# Reading a Nanobody Interface on the CATRA-Associated Small Protein Domain

The target is a CATRA-associated small protein domain-containing protein from Streptomyces, possibly one domain of it.

Target: MNDDRWARAAEDALTVLELLPDMEATPQEWARVEQLLATAVETAADRRDAEALTAAIREVKDLTGAYHGPARLPEQPPQPPGPPVLDRIPKLVQKIGRLLPGSDA

The binder is a nanobody, numbered sequentially along its chain.

Starting binder: QVQLQESGGGLVQAGGSLRLSCAASGTPVSKRPTGWYRQAPGKEREFVATILKLGLTVYADSVKGRFTISRDNAKNTVYLQMNSLKPEDTAVYYCAVIDFSDGALAYWGQGTQVTVSS

Here is the predicted structure of the unmutated complex.
Amino acid sequence: MNDDRWARAAEDALTVLELLPDMEATPQEWARVEQLLATAVETAADRRDAEALTAAIREVKDLTGAYHGPARLPEQPPQPPGPPVLDRIPKLVQKIGRLLPGSDA
Amino acid sequence: QVQLQESGGGLVQAGGSLRLSCAASGTPVSKRPTGWYRQAPGKEREFVATILKLGLTVYADSVKGRFTISRDNAKNTVYLQMNSLKPEDTAVYYCAVIDFSDGALAYWGQGTQVTVSS
Repeated sequence: MNDDRWARAAEDALTVLELLPDMEATPQEWARVEQLLATAVETAADRRDAEALTAAIREVKDLTGAYHGPARLPEQPPQPPGPPVLDRIPKLVQKIGRLLPGSDA
Repeated sequence: QVQLQESGGGLVQAGGSLRLSCAASGTPVSKRPTGWYRQAPGKEREFVATILKLGLTVYADSVKGRFTISRDNAKNTVYLQMNSLKPEDTAVYYCAVIDFSDGALAYWGQGTQVTVSS
């Protein structure tokens, strides 16, 4: 049922968002994360689109969970997220965690 | 069975403070989003604050900087510290726990009245 799939997607999304401040990724990965949060995640949350939310959050997990082992060429070191990502988290949590069934309907 | 009991409400003058408590049984507040909502007469119930599974806190814009949510996992209790209270904060305050395994159903307490006089 849509409610069950939304509930599962929302719980996973909230968990991922909750962990982001403690994660490290390259600056390029954080730029992509910010883009995903500002577009795909926010839109899926607005529409309560469980499939779209799941797909967007999977990409965020992949970017922040990527292995950053040694490279032959210098690469920028992983770092914590900056304000563009951090500032979006509370708003998305509120949007995804509208925790009353039917509160928007 | 999940049960939530709010306490700490009352009458307070504007500028004053209150601390609300939500004692939970039948579910660990450490493992589920737990939050506070409020409802003034004639209005829809509105979000106030939540604390998530790993400790992230989120607040409605109208209370940010004045209210603080916290929890004590050993007592299975969530708190809302309300400072700088305004008459607009007058409402029945409800504690809620969200169970995502049951379609994101909320379990609610019975509410505690907060009245802020000018």

The structures and changes in binding described here all come from computer modelling; none has been measured.

In the starting model, the binder lies against two helical stretches of the target and a loop. CDR2 carries much of the contact. L52 and V58 rest on V93, L54 covers E18 and L19, and the backbones of L54, G55 and L56 hydrogen-bond to E18. In CDR3, F100 sits among A7, A10, E11 and L14, while I98 meets L99. The site is therefore a greasy surface edged with acidic residues. Each trial below alters the best design so far, called the parent.

## Trial 1

Q: The replacements are K53R, G55H and V58H, written K53->R + G55->H + V58->H, all in CDR2. In the parent, K53 hydrogen-bonds to T15, the G55 backbone bonds to E18, and V58 nestles against P90, V93 and Q94. Would this variant be a stronger or a weaker candidate for binding the target?

A: Weaker, by a large margin, the model predicts, so the parent stays. The variant has no reliable modelled placement, and its new contacts can't be read. One likely factor is V58->H, which puts a more polar side chain against P90 and V93, but the three replacements aren't separated.

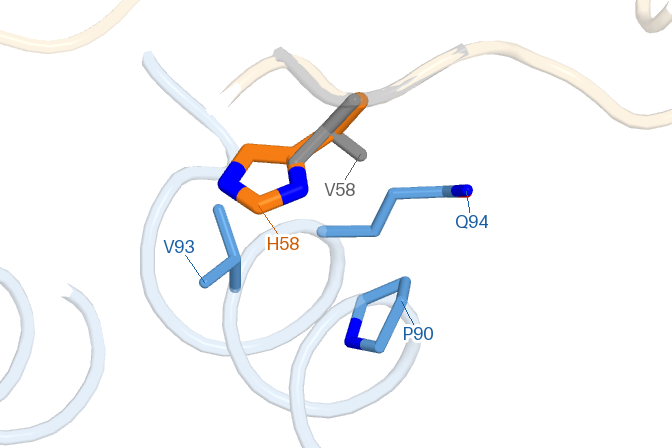
V58->H, with the old side chain gray, the new one orange and target residues P90, V93 and Q94 blue, laid onto the earlier design's pose. Here and below, any dashes link polar atoms that lie close in one sampled model; the description keeps to bonds found in a majority of the models.

## Trial 2

Q: The replacements are K53->R + L54->R in CDR2 and A106->I in CDR3. K53 hydrogen-bonds to T15, L54 covers E18 and L19 while its backbone bonds to E18, and A106 only grazes L100 and P101. Does the variant enhance binding of the binder to the target?

A: No, it is predicted to reduce binding, and the parent stays. R54 keeps its leucine's contacts and adds a salt bridge with the target's D22, while I106 makes only light touches. R53, however, no longer bonds to T15 and merely brushes E18. Losing that bond may contribute; the new charge pair evidently doesn't compensate in the model.

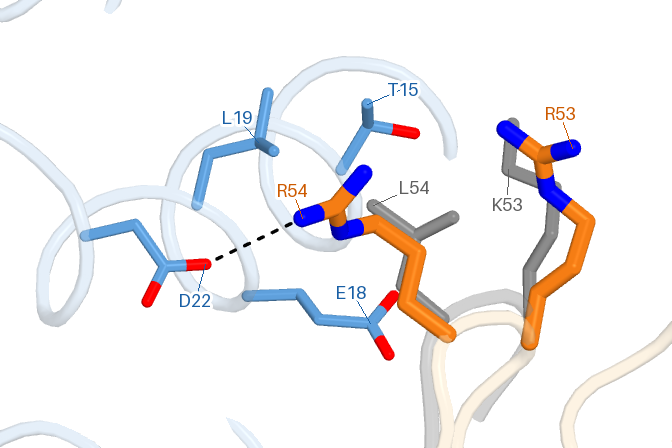
K53->R and L54->R, shown with target residues T15, E18, L19 and D22.

## Trial 3

Q: The replacements are L52->I + G55->S, both in CDR2. L52 lies against E18 and V93, and the G55 backbone hydrogen-bonds to E18. I would like to ask, if you don't mind, whether this pair is bad news for the binding of the binder.

A: Yes, it's very bad news by the model's reckoning, and the parent stays. No trustworthy placement emerges for the variant. Isoleucine is as greasy as leucine but differently shaped, so it may fill the space beside V93 less well. G55->S could equally be responsible.

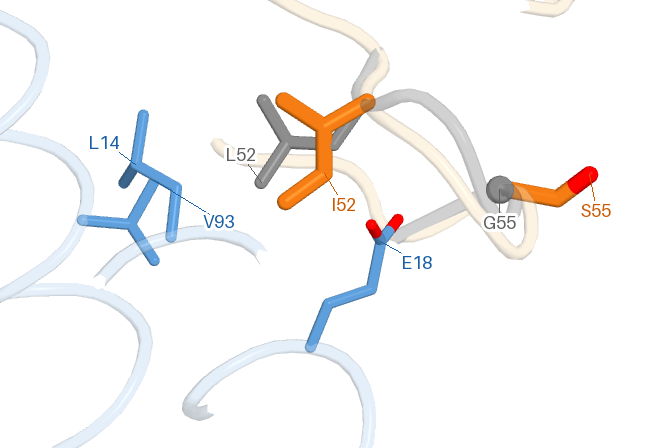
L52->I and G55->S laid onto the earlier design's pose, with target residues L14, E18 and V93.

## Trial 4

Q: The replacements are L52->I in CDR2 and G103->L in CDR3. L52 again rests on E18 and V93; G103 has only slight contact with D3, D4 and A7. Is binding gained or reduced with this pair?

A: Reduced, and heavily, according to the prediction; the parent stays. The variant's position on the target is again unreliable. G103->L sets a bulky, greasy side chain near two acidic residues, a plausible mismatch, but L52->I is present too and the blame can't be divided.

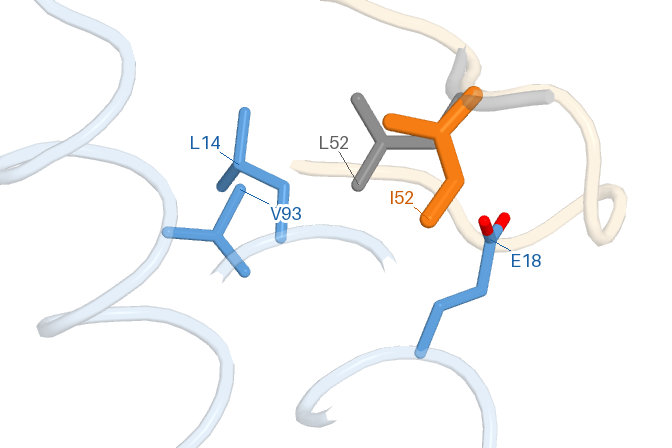
L52->I laid onto the earlier design's pose, with target residues L14, E18 and V93.

## Trial 5

Q: The replacements are G103->N + L105->R, both in CDR3. G103 lightly touches D3, D4 and A7, and L105 lightly touches P101. Describe the change in predicted affinity resulting from this pair.

A: Predicted affinity rises, and this variant becomes the parent. N103 now lies against D3 and D4, and its side chain hydrogen-bonds to the backbone of D4. R105 has no lasting contact, though the framework residue W108 now rests on L99. Asparagine's polar side chain plausibly suits this polar edge, but the pair shares the credit.

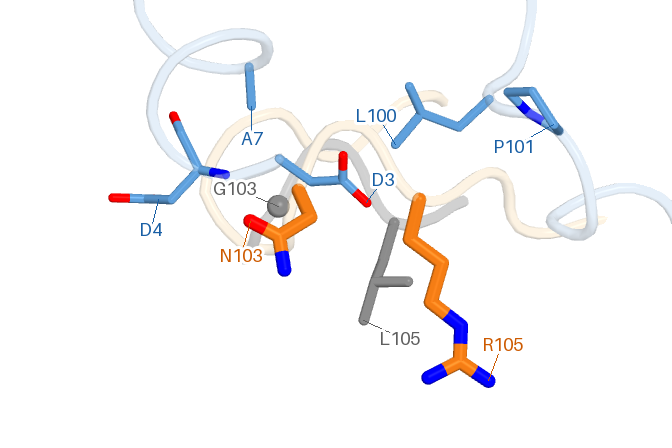
G103->N and L105->R, shown with target residues D3, D4, A7, L100 and P101.

## Trial 6

Q: The replacements are L54->R + G55->V + L56->T, consecutive in CDR2. All three parent residues bond to E18 through their backbones; L54 also covers E18 and L19, and L56 covers E18. Any binding penalty from this trio?

A: Yes, a severe penalty is predicted, and the parent stays. The model can't place the variant dependably. A side chain on residue 55, where glycine has none, may crowd the stretch that bonds to E18. That is only one candidate among three replacements.

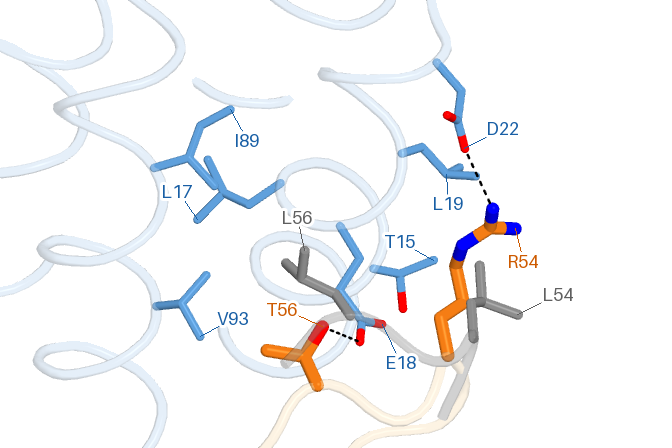
L54->R and L56->T, shown with target residues T15, L17, E18, L19, D22, I89 and V93.

## Trial 7

Q: The single replacement is F100->Y in CDR3. F100 sits among the target's A7, A10, E11 and L14. Would this variant be a stronger or a weaker candidate for binding the target?

A: Weaker, and by a wide margin in the prediction; the parent stays. With nothing else altered, the loss belongs to this replacement. Tyrosine keeps the aromatic ring but adds a polar hydroxyl, which probably sits poorly among alanines and a leucine. The variant's pose is too uncertain to show where the hydroxyl goes.

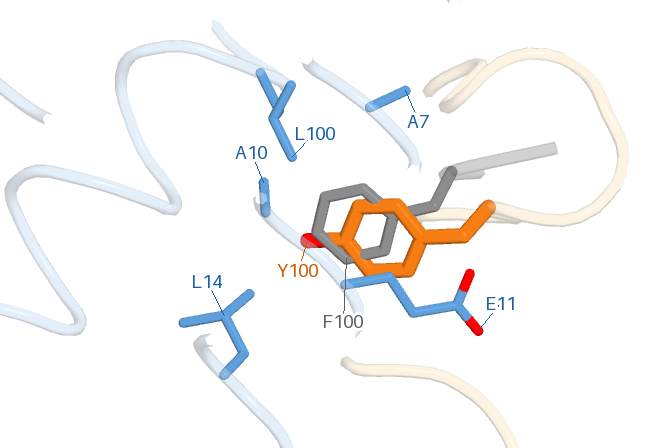
F100->Y, shown with target residues A7, A10, E11, L14 and L100.

## Trial 8

Q: The single replacement is P33->M in CDR1. P33 has no lasting contact with the target. Does the variant enhance binding of the binder to the target?

A: Yes, it is predicted to enhance binding, and M33 is carried forward in a new parent. The methionine now rests on the target's G97. Its longer, greasy side chain probably reaches a surface that proline doesn't. As the only replacement, it can take the credit.

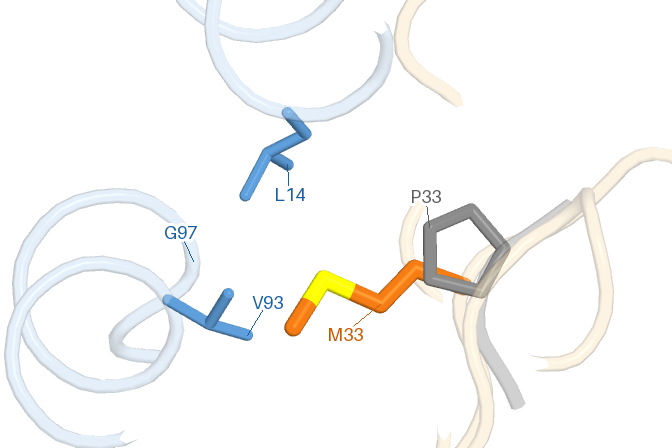
P33->M, shown with target residues L14, V93 and G97.

## Trial 9

Q: The replacements are K31->S in CDR1 and A104->I in CDR3. K31 has no lasting target contact, while A104 sits against A7. I would like to ask, if you don't mind, whether this pair is bad news for the binding of the binder.

A: No, it's good news in the prediction, and the variant becomes the parent. I104 covers both W6 and A7, as might be expected of a larger greasy side chain. S31 still touches nothing steadily, and M33 loses its contact with G97. The contacts point towards I104, but the trial doesn't isolate it.

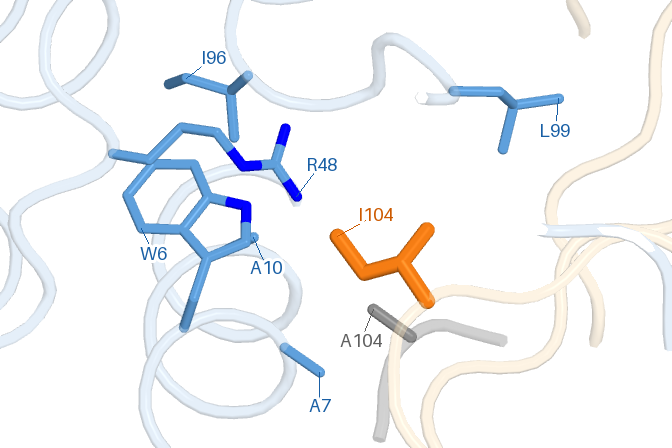
A104->I, shown with target residues W6, A7, A10, R48, I96 and L99.

## Trial 10

Q: The replacements are F100->N + Y107->I, both in CDR3. F100 rests on A10, E11 and L14, and Y107 rests on A105. Is binding gained or reduced with this pair?

A: Reduced, with a large predicted loss, and the parent stays. N100 keeps only E11, and I107 has no steady contact. The binder also shifts on the target, costing I104 its hold on W6, R105 its hold on A105 and A106 its hold on L99. Asparagine is probably too small and polar to replace phenylalanine here, though Y107->I may add to the damage.

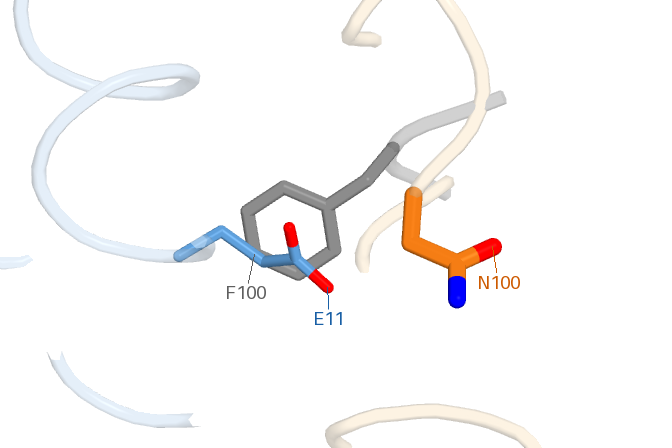
F100->N, with the old binder laid onto the new pose and target residue E11 shown.

## Trial 11

Q: The replacements are G55->I in CDR2 and Y107->L in CDR3. The G55 backbone bonds to E18, and Y107 sits against A105. Describe the change in predicted affinity resulting from this pair.

A: Predicted affinity falls sharply, and the parent stays. I55 keeps the backbone bond to E18, so that bond alone doesn't secure the design. L107 loses A105, R105 loses it as well, and A106 gives up its backbone bonds with S103 and A105. Leucine lacks tyrosine's aromatic ring, which may matter at 107, but both replacements remain suspects.

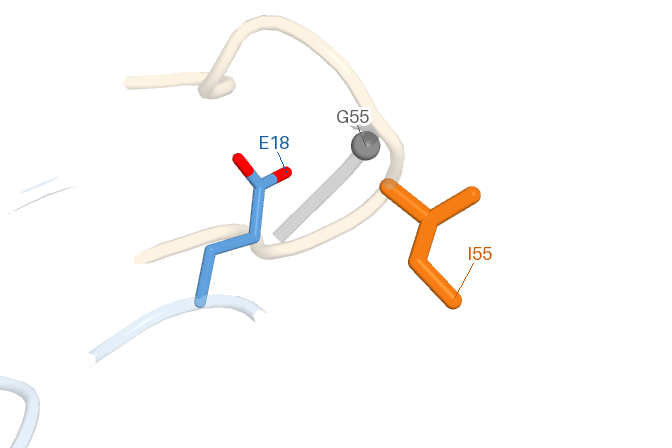
G55->I, shown with target residue E18.

## Trial 12

Q: The replacements are T50->S + L54->F + G55->M, all in CDR2. T50 grazes V93, L54 covers E18 and L19, and the backbones of L54 and G55 bond to E18. Any binding penalty from this trio?

A: Yes, a large one is predicted, and the parent stays. F54 and M55 retain the listed contacts of the residues they replace, while S50 loses its slight touch. Elsewhere, K53 loses a salt bridge with E11, and R105 loses A105. The added bulk at 54 and 55 may disturb the loop, but the contacts don't say which replacement matters.

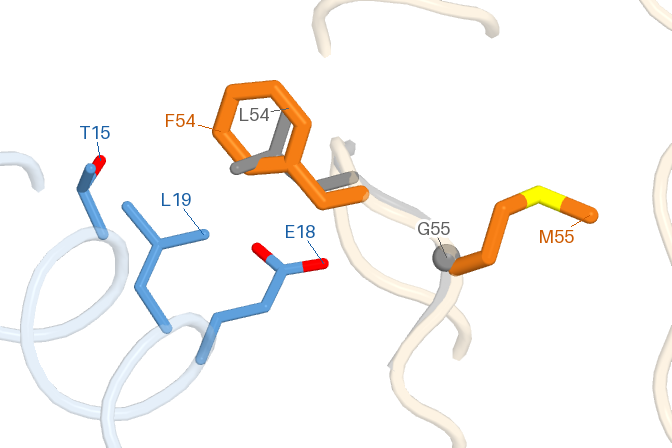
L54->F and G55->M, shown with target residues T15, E18 and L19.

## Trial 13

Q: The replacements are L54->Y + L56->G in CDR2. Both leucines cover E18 and bond to it through their backbones; L54 also reaches L19. Would this variant be a stronger or a weaker candidate for binding the target?

A: Weaker, and much so in the prediction; the parent stays. The modelled placement is unreliable. Glycine removes the whole greasy side chain at 56, a plausible loss of contact, while tyrosine brings bulk and a hydroxyl to 54. The two effects can't be separated.

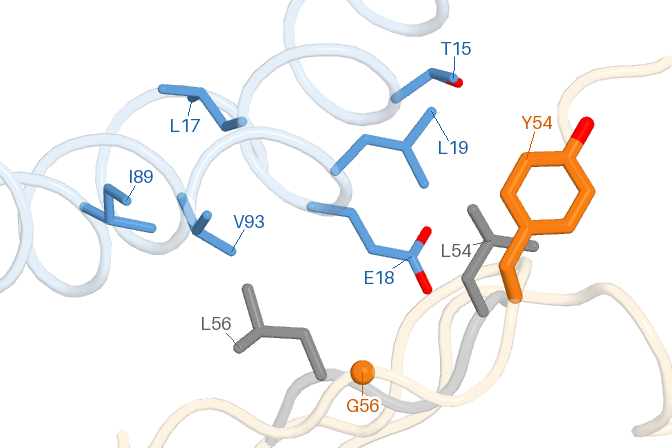
L54->Y and L56->G, shown with target residues T15, L17, E18, L19, I89 and V93.

## Trial 14

Q: The replacements are P28->T + T34->M in CDR1 and N103->G in CDR3. P28 and T34 have no steady target contact, and N103 now only grazes D3 and A7. Does the variant enhance binding of the binder to the target?

A: Yes, enhanced binding is predicted, and the variant becomes the parent. G103, the starting residue restored, bonds to D4 through its backbone. T28 and M34 still touch nothing steadily, and F100 lets go of A10. The contacts explain little of the gain, which the three replacements share.

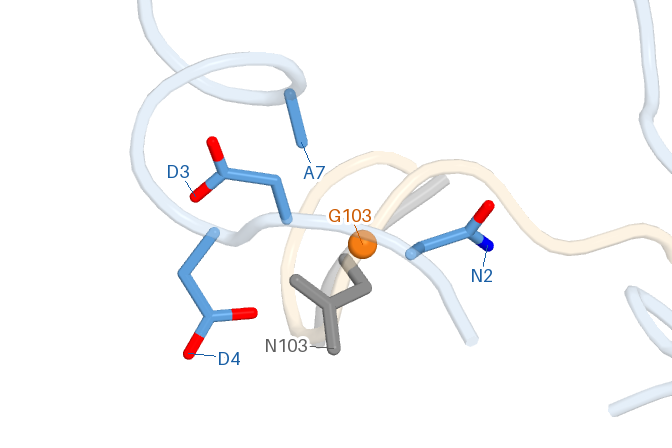
N103->G, shown with target residues N2, D3, D4 and A7.

## Trial 15

Q: The replacements are L54->W in CDR2 and F100->I in CDR3. L54 covers E18 and L19 and bonds to E18 through its backbone; F100 rests on E11 and L14. I would like to ask, if you don't mind, whether this pair is bad news for the binding of the binder.

A: Yes, it's bad news on a large scale, the model predicts, and the parent stays. The variant can't be placed with confidence. Tryptophan is much larger than leucine, and isoleucine lacks phenylalanine's ring, so either could plausibly spoil the fit.

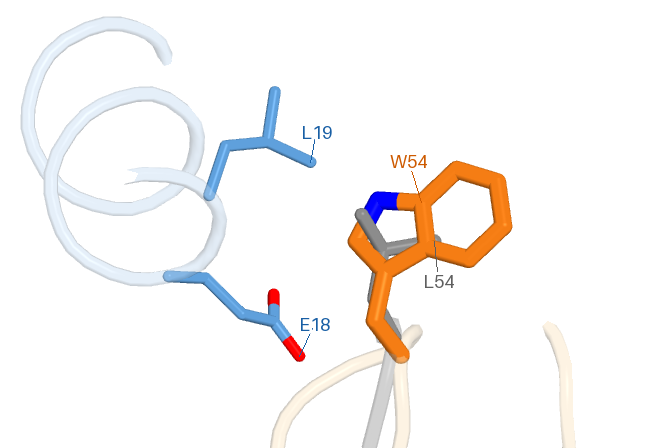
L54->W laid onto the earlier design's pose, with target residues E18 and L19.

## Trial 16

Q: The replacements are I104->A + R105->L, both in CDR3. I104 covers W6 and A7, and R105 rests on S103 and A105. Is binding gained or reduced with this pair?

A: Reduced, with a large predicted drop, and the parent stays. A104 and L105 hold nothing steadily, and the binder shifts. F100 gains A7 and A10, and D102 is no longer close to the like-charged D4, but Y37 loses L99 and the Y59 backbone loses its bond to Q94. Alanine is probably too small to cover W6, though R105->L may contribute.

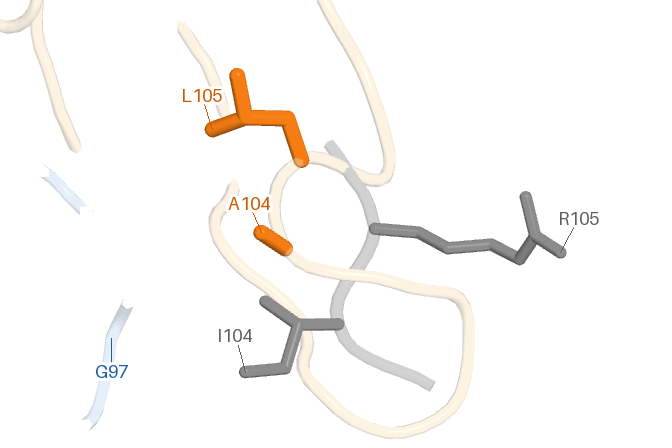
I104->A and R105->L, with the old binder laid onto the new pose and target residue G97 shown.

## What this target wants from a binder

The overall best is the variant from trial 14, predicted to bind far more strongly than the starting design.

Final binder: QVQLQESGGGLVQAGGSLRLSCAASGTTVSSRMMGWYRQAPGKEREFVATILKLGLTVYADSVKGRFTISRDNAKNTVYLQMNSLKPEDTAVYYCAVIDFSDGIRAYWGQGTQVTVSS

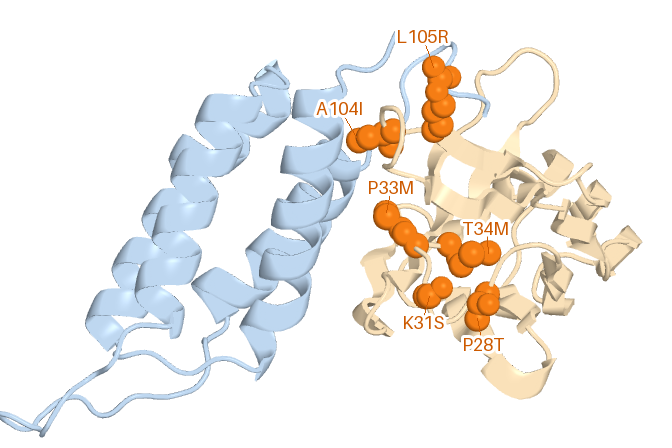
The whole final complex, with the target pale blue, the binder pale orange and the side chains that differ from the start shown as orange spheres.

The predictions favor a greasy CDR2 that stays compact. Leucine is best kept at 52, 54 and 56, valine at 58 and glycine at 55. Arginine, phenylalanine, tyrosine and tryptophan at 54 all appear in losing variants, as does every side chain tried at 55. These replacements always came with others, so the pattern is suggestive rather than proven.

In CDR3, position 100 calls for phenylalanine. The tyrosine trial shows this most cleanly, since nothing else changed. A larger greasy residue at 104 appears useful over W6 and A7, and tyrosine at 107 is worth keeping beside A105. Arginine at 105 belongs to the best design, but its own share is unresolved. Position 103 accepts asparagine or glycine near D4, while leucine there appears only in a losing pair.

In CDR1, methionine at 33 has clear support as a single replacement, even though its contact with G97 later disappears. The benefits of S31, T28 and M34 remain tied to their companions.

The acidic residues offer openings for positive charge, as in the final model's salt bridges from K53 to E11 and D61 to K91, the latter with the charges reversed. D102 still sits near the like-charged D4, an apparent blemish. Above all, the predictions favor preserving the greasy core before adding polar contacts: a new salt bridge at 54 did not rescue its variant.